# Nanobody substitutions against a bacterial RidA family protein

The target was a bacterial protein of the RidA family. Its site consisted mostly of loops bearing both hydrophobic and acidic side chains.

Target sequence: MTTRENISIPNVAEPADPRVGSQCIRKGDLLFISGQIAMDDGELVGPNDPLEQCRQCLRHIETYVSRAGGTLDDVVSLDIFLTDIRYRPAAGQARAEFFNEPGPSATVVGGVDLAFEGLLVEISARAVLS

Starting nanobody: EVQLLESGGGEVQPGGSLRLSCAASGFDVRYAATSWYRQAPGKQREWVSTIIFNGGTKYAESVKGRFTISRDNAKNTLYLQMSSLRAEDTAVYYCAKNKKFSAFGWGYGSSDAYWGQGTLVTVKP

This is the structural model for those sequences.
Amino acid sequence: MTTRENISIPNVAEPADPRVGSQCIRKGDLLFISGQIAMDDGELVGPNDPLEQCRQCLRHIETYVSRAGGTLDDVVSLDIFLTDIRYRPAAGQARAEFFNEPGPSATVVGGVDLAFEGLLVEISARAVLS
Amino acid sequence: EVQLLESGGGEVQPGGSLRLSCAASGFDVRYAATSWYRQAPGKQREWVSTIIFNGGTKYAESVKGRFTISRDNAKNTLYLQMSSLRAEDTAVYYCAKNKKFSAFGWGYGSSDAYWGQGTLVTVKP
């Protein structure tokens, strides 16, 4: 299969112009998940709570992987963006809750501005499906 | 249960002003993306304005500079202040809570929102 396939889930918006991007693209066995933010049903999840925001991002990622026929064991890489590096322990705790050993590779950076005030965490992912 | 109750509609002269209110329950307006839409006779419902959880606002081009969306977190109420009203602003105005949101933005349309019953605004000729 050489064609890219868009995968969507409920309660996460796709861009108005699909040429701008996609939340989740599958090509062959590869899955690329755009940065997830802690929104569910149009509401911010975990206000002022970086751990709960990490959890919500990972719940989105799990749902995308499941829609593609995989599991979290197929996730091989994460990029984690934090507004404050002091939230790094929360990102570690959330990863330990979601992934079996060995966990995916990860880059964690702090001190970034995210798209909307109140967001503390954004997480993107890549998976290799079997 | 999400509920949205609009009020404040009525008749107004061209150039006049009106403030619409939307009492919300079942969610906290402070942490939600909420919007105003309108539907003129014989037309499809169109987006007017959105306010998101940090007070960020966005407006349709046709209302920029004339309409202001706001909210009162203590009253859990969304507002639309309309000024410099024109005949083409005549419509039923709907309050909505957006269901879909992402870093790319938010979704529009009826399947993407919880809706109120609407309030009629009539701008006299």

All structures and outcomes here came from computational prediction of the interface, not from measurement. Numbering is sequential along each chain and follows no antibody scheme. Substituted residues belong to the nanobody, and the partners they touch belong to the target. Each mutant was made from and compared with the incumbent, the best design so far.

Mutant 1. Serine 102 to asparagine changed a CDR3 residue that lay against Ala13 and hydrogen-bonded to its backbone and to Gln23. The mutant was expected to be a weaker binder and was dropped. It could not be placed reliably on the target, perhaps because the larger amide did not fit.

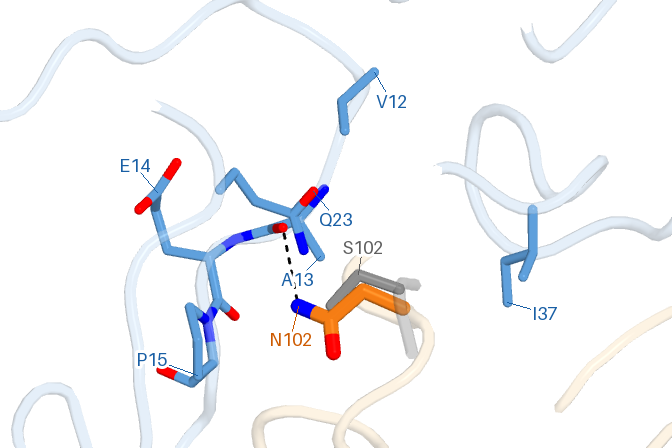
Serine 102 to asparagine near target Ala13 and Gln23, with the old side chain gray, the new one orange and target residues blue. In every panel, a dashed line is a polar contact in that particular model; the description keeps to bonds found in a majority of the models.

Mutant 2. Lysine 99 to arginine altered a CDR3 residue whose backbone hydrogen-bonded to that of Gly42. Predicted binding was about the same, so lysine stayed. Arginine kept that bond and added a salt bridge to Asp41, possibly offset by nanobody Phe101 losing contact with Ile37.

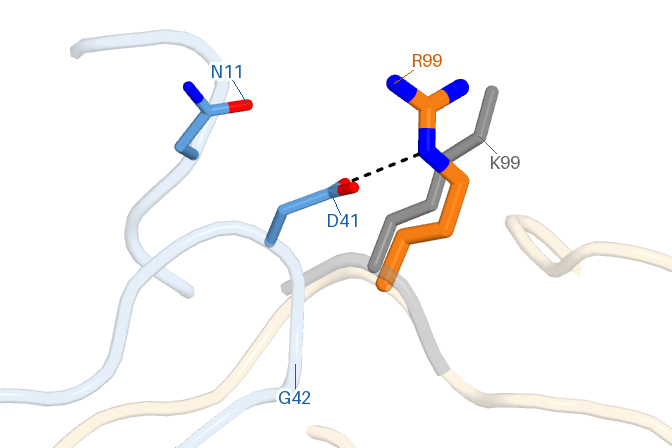
Lysine 99 to arginine near target Asp41 and Gly42.

Mutant 3. Alanine 103 to leucine enlarged a CDR3 side chain that only grazed Gly35, Ile37, Phe116 and Glu122. Expected to be a stronger binder, this became the incumbent. Leucine rested against Ile37 and Phe116, probably filling hydrophobic space that a methyl group left empty, although nanobody Phe53 lost contact with Glu117.

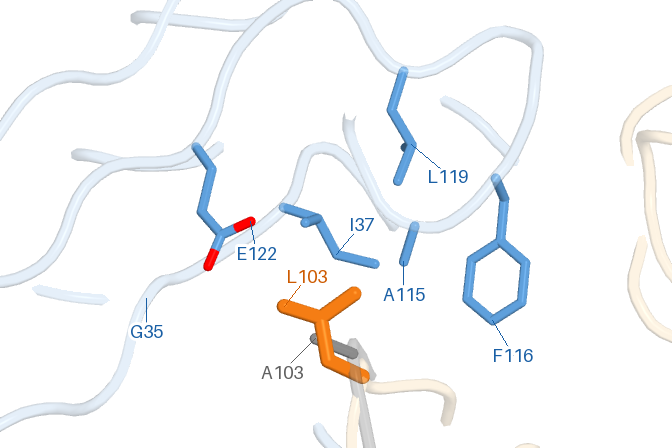
Alanine 103 to leucine near target Ile37 and Phe116.

Mutant 4. Phenylalanine 53 to tryptophan was paired with asparagine 54 to phenylalanine in CDR2. Phe53 had touched Met39, Leu44, Phe116 and Leu119, and Asn54 had touched Phe116 and Glu117. A weaker binder was expected, and neither was kept. Trp53 hydrogen-bonded to the Glu117 backbone but lost Phe116 and Leu119, while Phe54 met Leu44, Glu117 and Gly118. Nanobody Leu103 lost its packing, suggesting that the added bulk disturbed the fit.

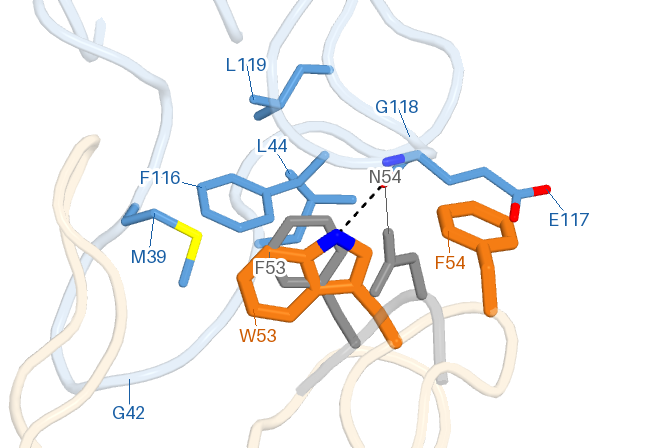
Phenylalanine 53 to tryptophan and asparagine 54 to phenylalanine near target Met39, Leu44 and Glu117.

Mutant 5. Asparagine 98 to leucine accompanied lysine 99 to arginine. Asn98 in CDR3 had only brushed Asp41 and Gly42, while Lys99 bonded to the Gly42 backbone. The pair was expected to bind more weakly and was discarded. Leu98 remained marginal, Arg99 formed its Asp41 salt bridge, and nanobody Ser102 lost its bond to Gln23. Since arginine alone had been neutral, leucine was the likelier cause, though its own contacts did not show why.

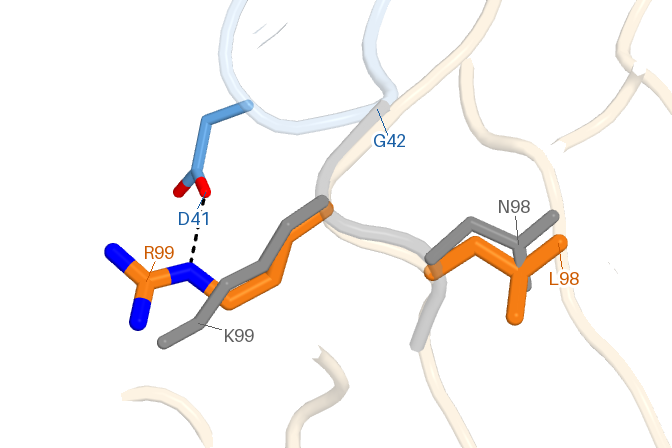
Asparagine 98 to leucine and lysine 99 to arginine near target Asp41 and Gly42.

Mutant 6. Serine 102 to asparagine was combined with tyrosine 114 to threonine, changing CDR3 residues that hydrogen-bonded to Ala13 and Gln23, and to Asp41, respectively. This was expected to be a far weaker binder, and the incumbent stood. No dependable binding geometry emerged. Removing the tyrosine may have compounded the harm seen with asparagine alone.

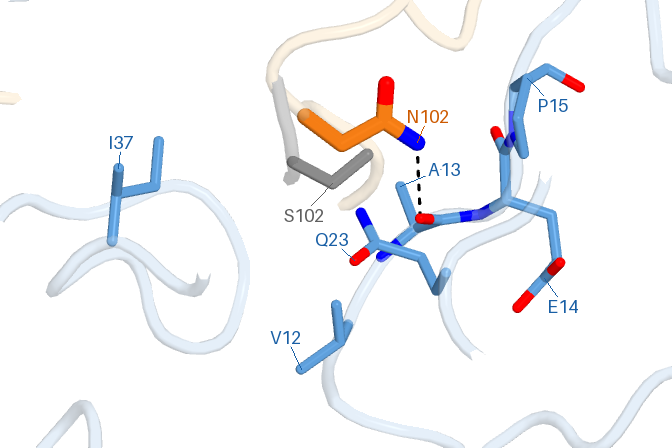
Serine 102 to asparagine near target Ala13 and Gln23.

Mutant 7. Alanine 33 to valine in CDR1 came with glycine 105 to asparagine in CDR3. Ala33 had shared a backbone hydrogen bond with Gly42, and Gly105 had scarcely reached Ala13 and Glu14. The result was expected to be a stronger binder, and both were carried forward. Val33 kept the same bond, while Asn105 lay against Ala13 and hydrogen-bonded to the Glu14 backbone. Nanobody contacts with Gln23 (from Ser102) and Ser34 (from Phe104) disappeared. The new loop contacts plausibly helped, but neither substitution was tested alone.

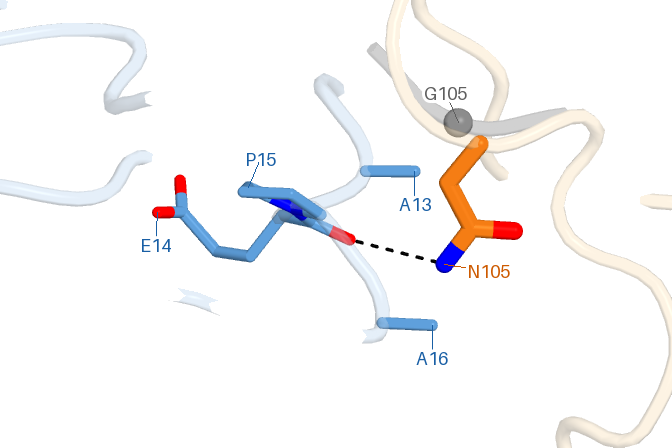
Glycine 105 to asparagine near target Ala13 and Glu14.

Mutant 8. Phenylalanine 27 to arginine and tyrosine 31 to isoleucine both fell in CDR1. Phe27 had grazed Glu43, while Tyr31 touched Leu44 and Pro47 and bonded to the Leu44 backbone. A much weaker binder was predicted, and both were dropped. Arg27 formed salt bridges with Asp41 and Glu43; Ile31 kept the backbone bond but packed against Glu43 instead. The new charge pairs apparently did not compensate for removing two aromatic rings.

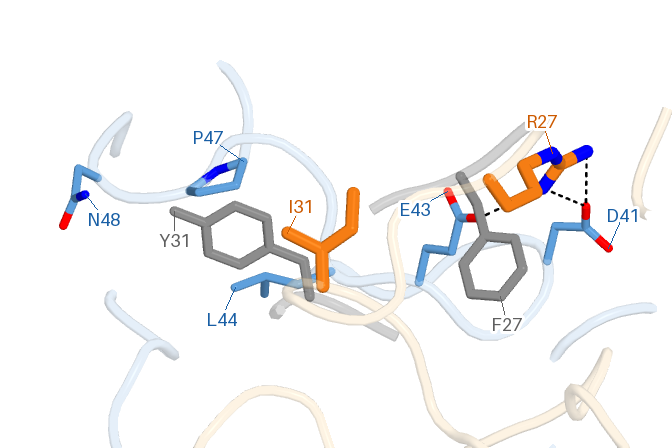
Phenylalanine 27 to arginine and tyrosine 31 to isoleucine near target Asp41, Glu43 and Leu44.

Mutant 9. Phenylalanine 104 to tyrosine added a hydroxyl to a CDR3 ring touching Pro15, Val20 and Gln23. Expected binding hardly changed, and the incumbent remained. Tyrosine touched Pro15 and Gly21, and nanobody Asn105 gained Pro15, seemingly an even exchange.

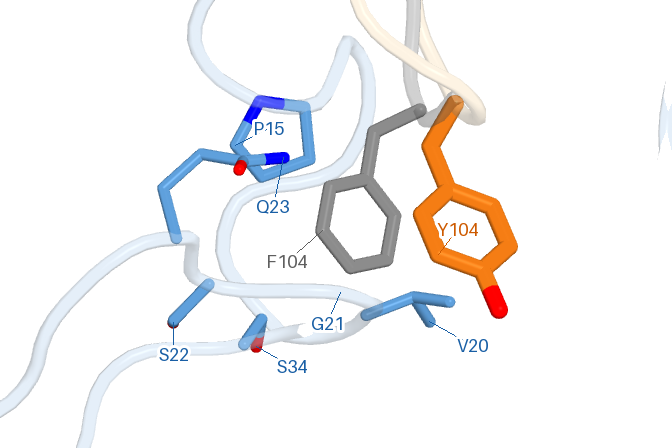
Phenylalanine 104 to tyrosine near target Pro15, Val20 and Gly21.

Mutant 10. Asparagine 54 to aspartate joined phenylalanine 104 to tyrosine. Asn54 had touched Glu117, and Phe104 had touched Pro15, Val20 and Gln23. The pair was expected to make a stronger binder and was retained. Asp54 contacted Phe116 and Glu117 and hydrogen-bonded to the latter's backbone, while Tyr104 behaved as before. Because tyrosine alone was neutral, aspartate probably supplied the gain, perhaps as a better hydrogen-bond acceptor.

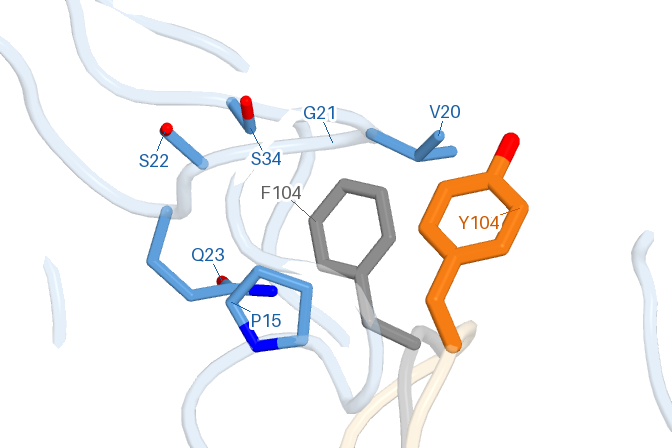
Phenylalanine 104 to tyrosine near target Pro15, Gly21 and Gln23.

Mutant 11. Aspartate 54 to leucine and tyrosine 114 to glutamate replaced the hydrogen-bond partners of the Glu117 backbone and Asp41, respectively. Expected to be a far weaker binder, the mutant was set aside. Leu54 touched only Glu117, Glu114 made no stable contact, and several other CDR3 contacts vanished. Losing both bonds, and placing a negative charge near target Asp41, could explain this.

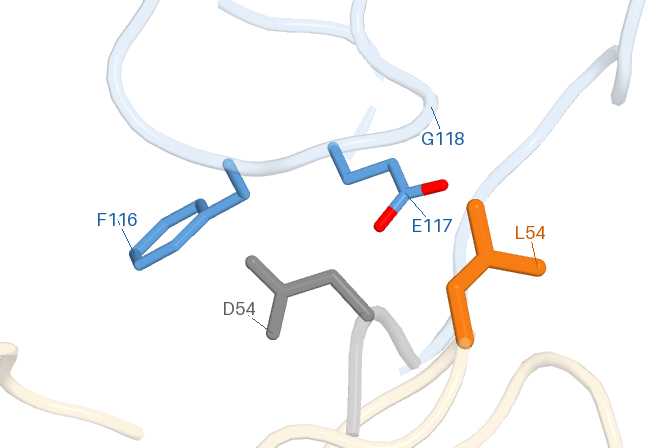
Aspartate 54 to leucine near target Phe116 and Glu117.

Mutant 12. Asparagine 98 to aspartate was made with serine 102 to leucine. Asn98 had skimmed Asp41 and Gly42, and Ser102 had bonded to the Ala13 backbone. Predicted binding was much weaker, so neither stayed. Asp98 remained peripheral, while Leu102 touched Ala13 and Glu14 without the hydrogen bond. Nanobody Phe101 also lost its backbone bond to Ala13, suggesting that leucine might have wedged the loops apart.

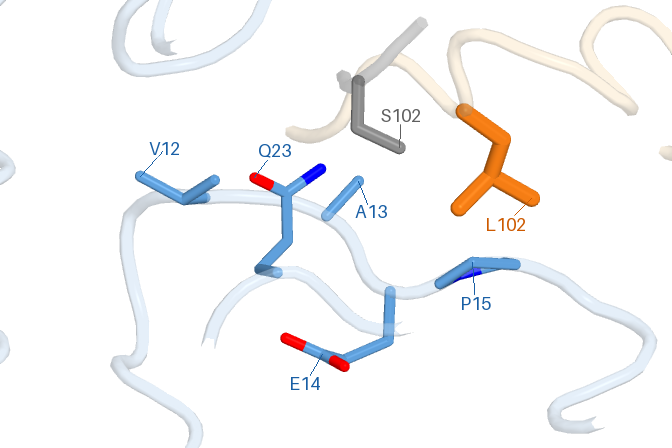
Serine 102 to leucine near target Ala13 and Glu14.

Mutant 13. Tyrosine 31 to valine shrank a residue that touched Leu44 and Pro47 and bonded to the Leu44 backbone. It was expected to be a comparable binder, and tyrosine stayed. Valine preserved the bond and the Pro47 contact, which apparently sufficed, while nanobody Lys100 gained Pro10.

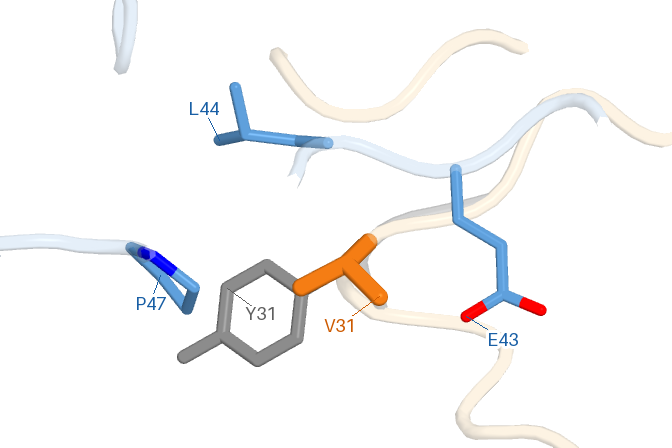
Tyrosine 31 to valine near target Leu44 and Pro47.

Mutant 14. Phenylalanine 53 to valine was coupled with aspartate 54 to glutamate. Phe53 had sat among Met39, Leu44, Phe116 and Leu119, and Asp54 against Phe116 and Glu117. A far weaker binder was expected, leaving the incumbent in place. Its position on the target was uncertain. Valine may have underfilled the hydrophobic patch, and glutamate may have overreached the backbone bond.

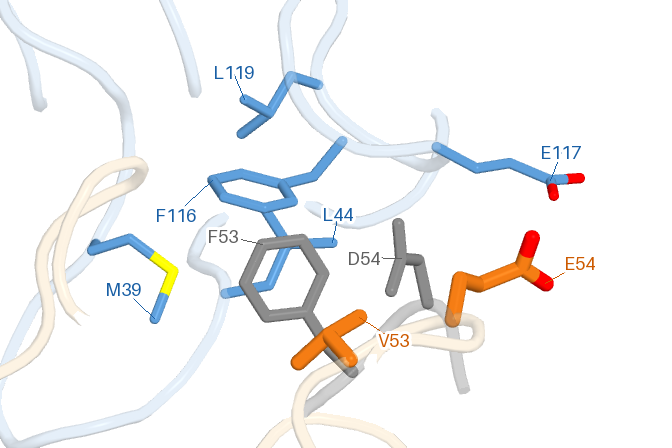
Phenylalanine 53 to valine and aspartate 54 to glutamate, overlaid on the incumbent's pose, near target Met39, Phe116 and Glu117.

Mutant 15. Aspartate 54 to asparagine and serine 102 to threonine altered residues bonded to the backbones of Glu117 and Ala13, respectively. The mutant was expected to be a much weaker binder and was discarded. Both residues still touched those partners but lost their hydrogen bonds, as did nanobody Phe101 with Ala13. The reversion probably undid an earlier gain, and threonine's extra methyl may have crowded the loop.

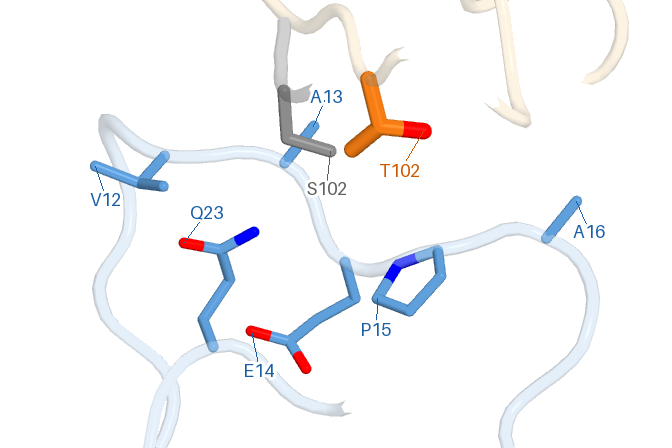
Serine 102 to threonine near target Ala13 and Pro15.

Mutant 16. Lysine 99 to arginine again changed the backbone partner of Gly42, now in the later incumbent. Essentially unchanged binding was expected, and lysine remained. Arginine kept the bond and added the Asp41 salt bridge with no losses elsewhere, so that charge pair seemed worth little.

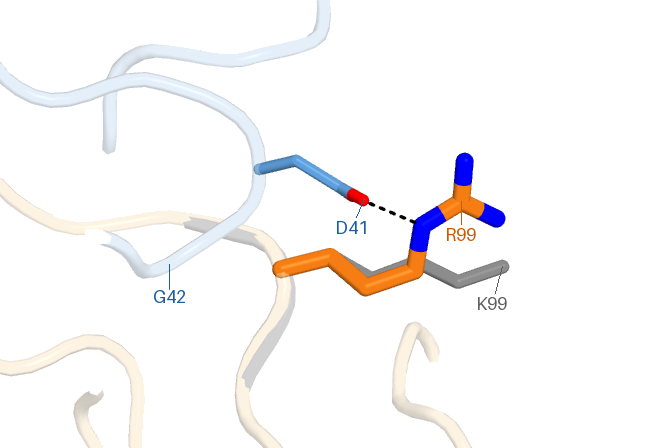
Lysine 99 to arginine beside target Asp41 and Gly42.

Mutant 17. Phenylalanine 53 to histidine came with leucine 103 to tyrosine. Phe53 had contacted Met39, Leu44, Phe116 and Leu119, and Leu103 had contacted Ile37 and Phe116. This was expected to be a far weaker binder and was not kept. His53 bonded to the Glu117 backbone but lost Leu119, Tyr103 exchanged Ile37 for Ala115, and nanobody Phe101 also lost Ile37. More polar rings probably suited this hydrophobic surface poorly.

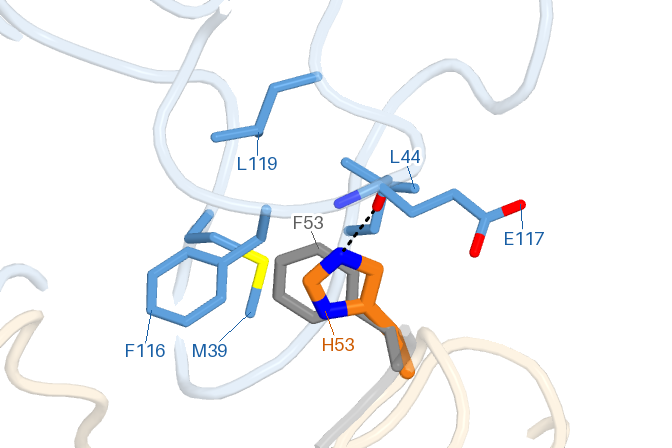
Phenylalanine 53 to histidine near target Met39, Phe116 and Leu119.

The best design overall was mutant 10, which carried Val33, Asp54, Leu103, Tyr104 and Asn105. It was expected to be a far stronger binder than the starting nanobody, and its interface was predicted with confidence.

Final nanobody: EVQLLESGGGEVQPGGSLRLSCAASGFDVRYAVTSWYRQAPGKQREWVSTIIFDGGTKYAESVKGRFTISRDNAKNTLYLQMSSLRAEDTAVYYCAKNKKFSLYNWGYGSSDAYWGQGTLVTVKP

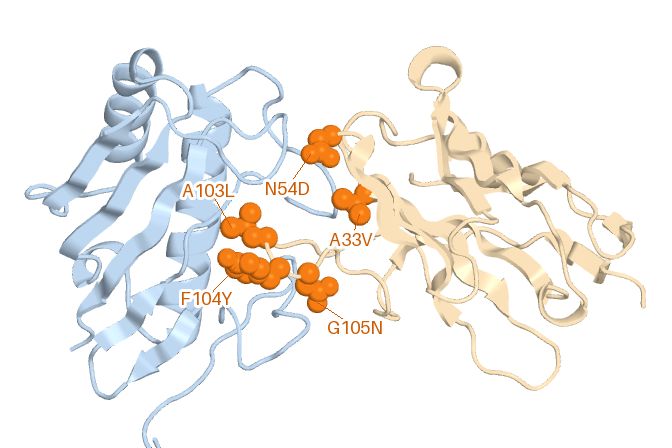
The final complex, with the target pale blue, the nanobody pale orange and the substituted side chains as orange spheres.

The predictions favored covering the target's hydrophobic patch (Ile37, Met39, Leu44, Phe116 and Leu119) with nanobody Phe53, Phe101 and Leu103. They also favored compact polar side chains that hydrogen-bond to target backbone: Asp54 to Glu117, Ser102 to Ala13 and probably Asn105 to Glu14. Nanobody Lys97 and Tyr114 engaged target Asp41, while positions 31, 33 and 99 held the same loop through their backbones. Valine at 31, arginine at 99 and either phenylalanine or tyrosine at 104 were tolerated.

The predictions disfavored every larger replacement tried for nanobody Ser102. Mutants replacing its Phe53, Asn98 or Tyr114 also fared poorly, although each carried a second substitution. Extra salt bridges to target Asp41 and Glu43 brought no predicted gain, so the preference was for close hydrophobic fit and intact hydrogen bonds to the target's backbone.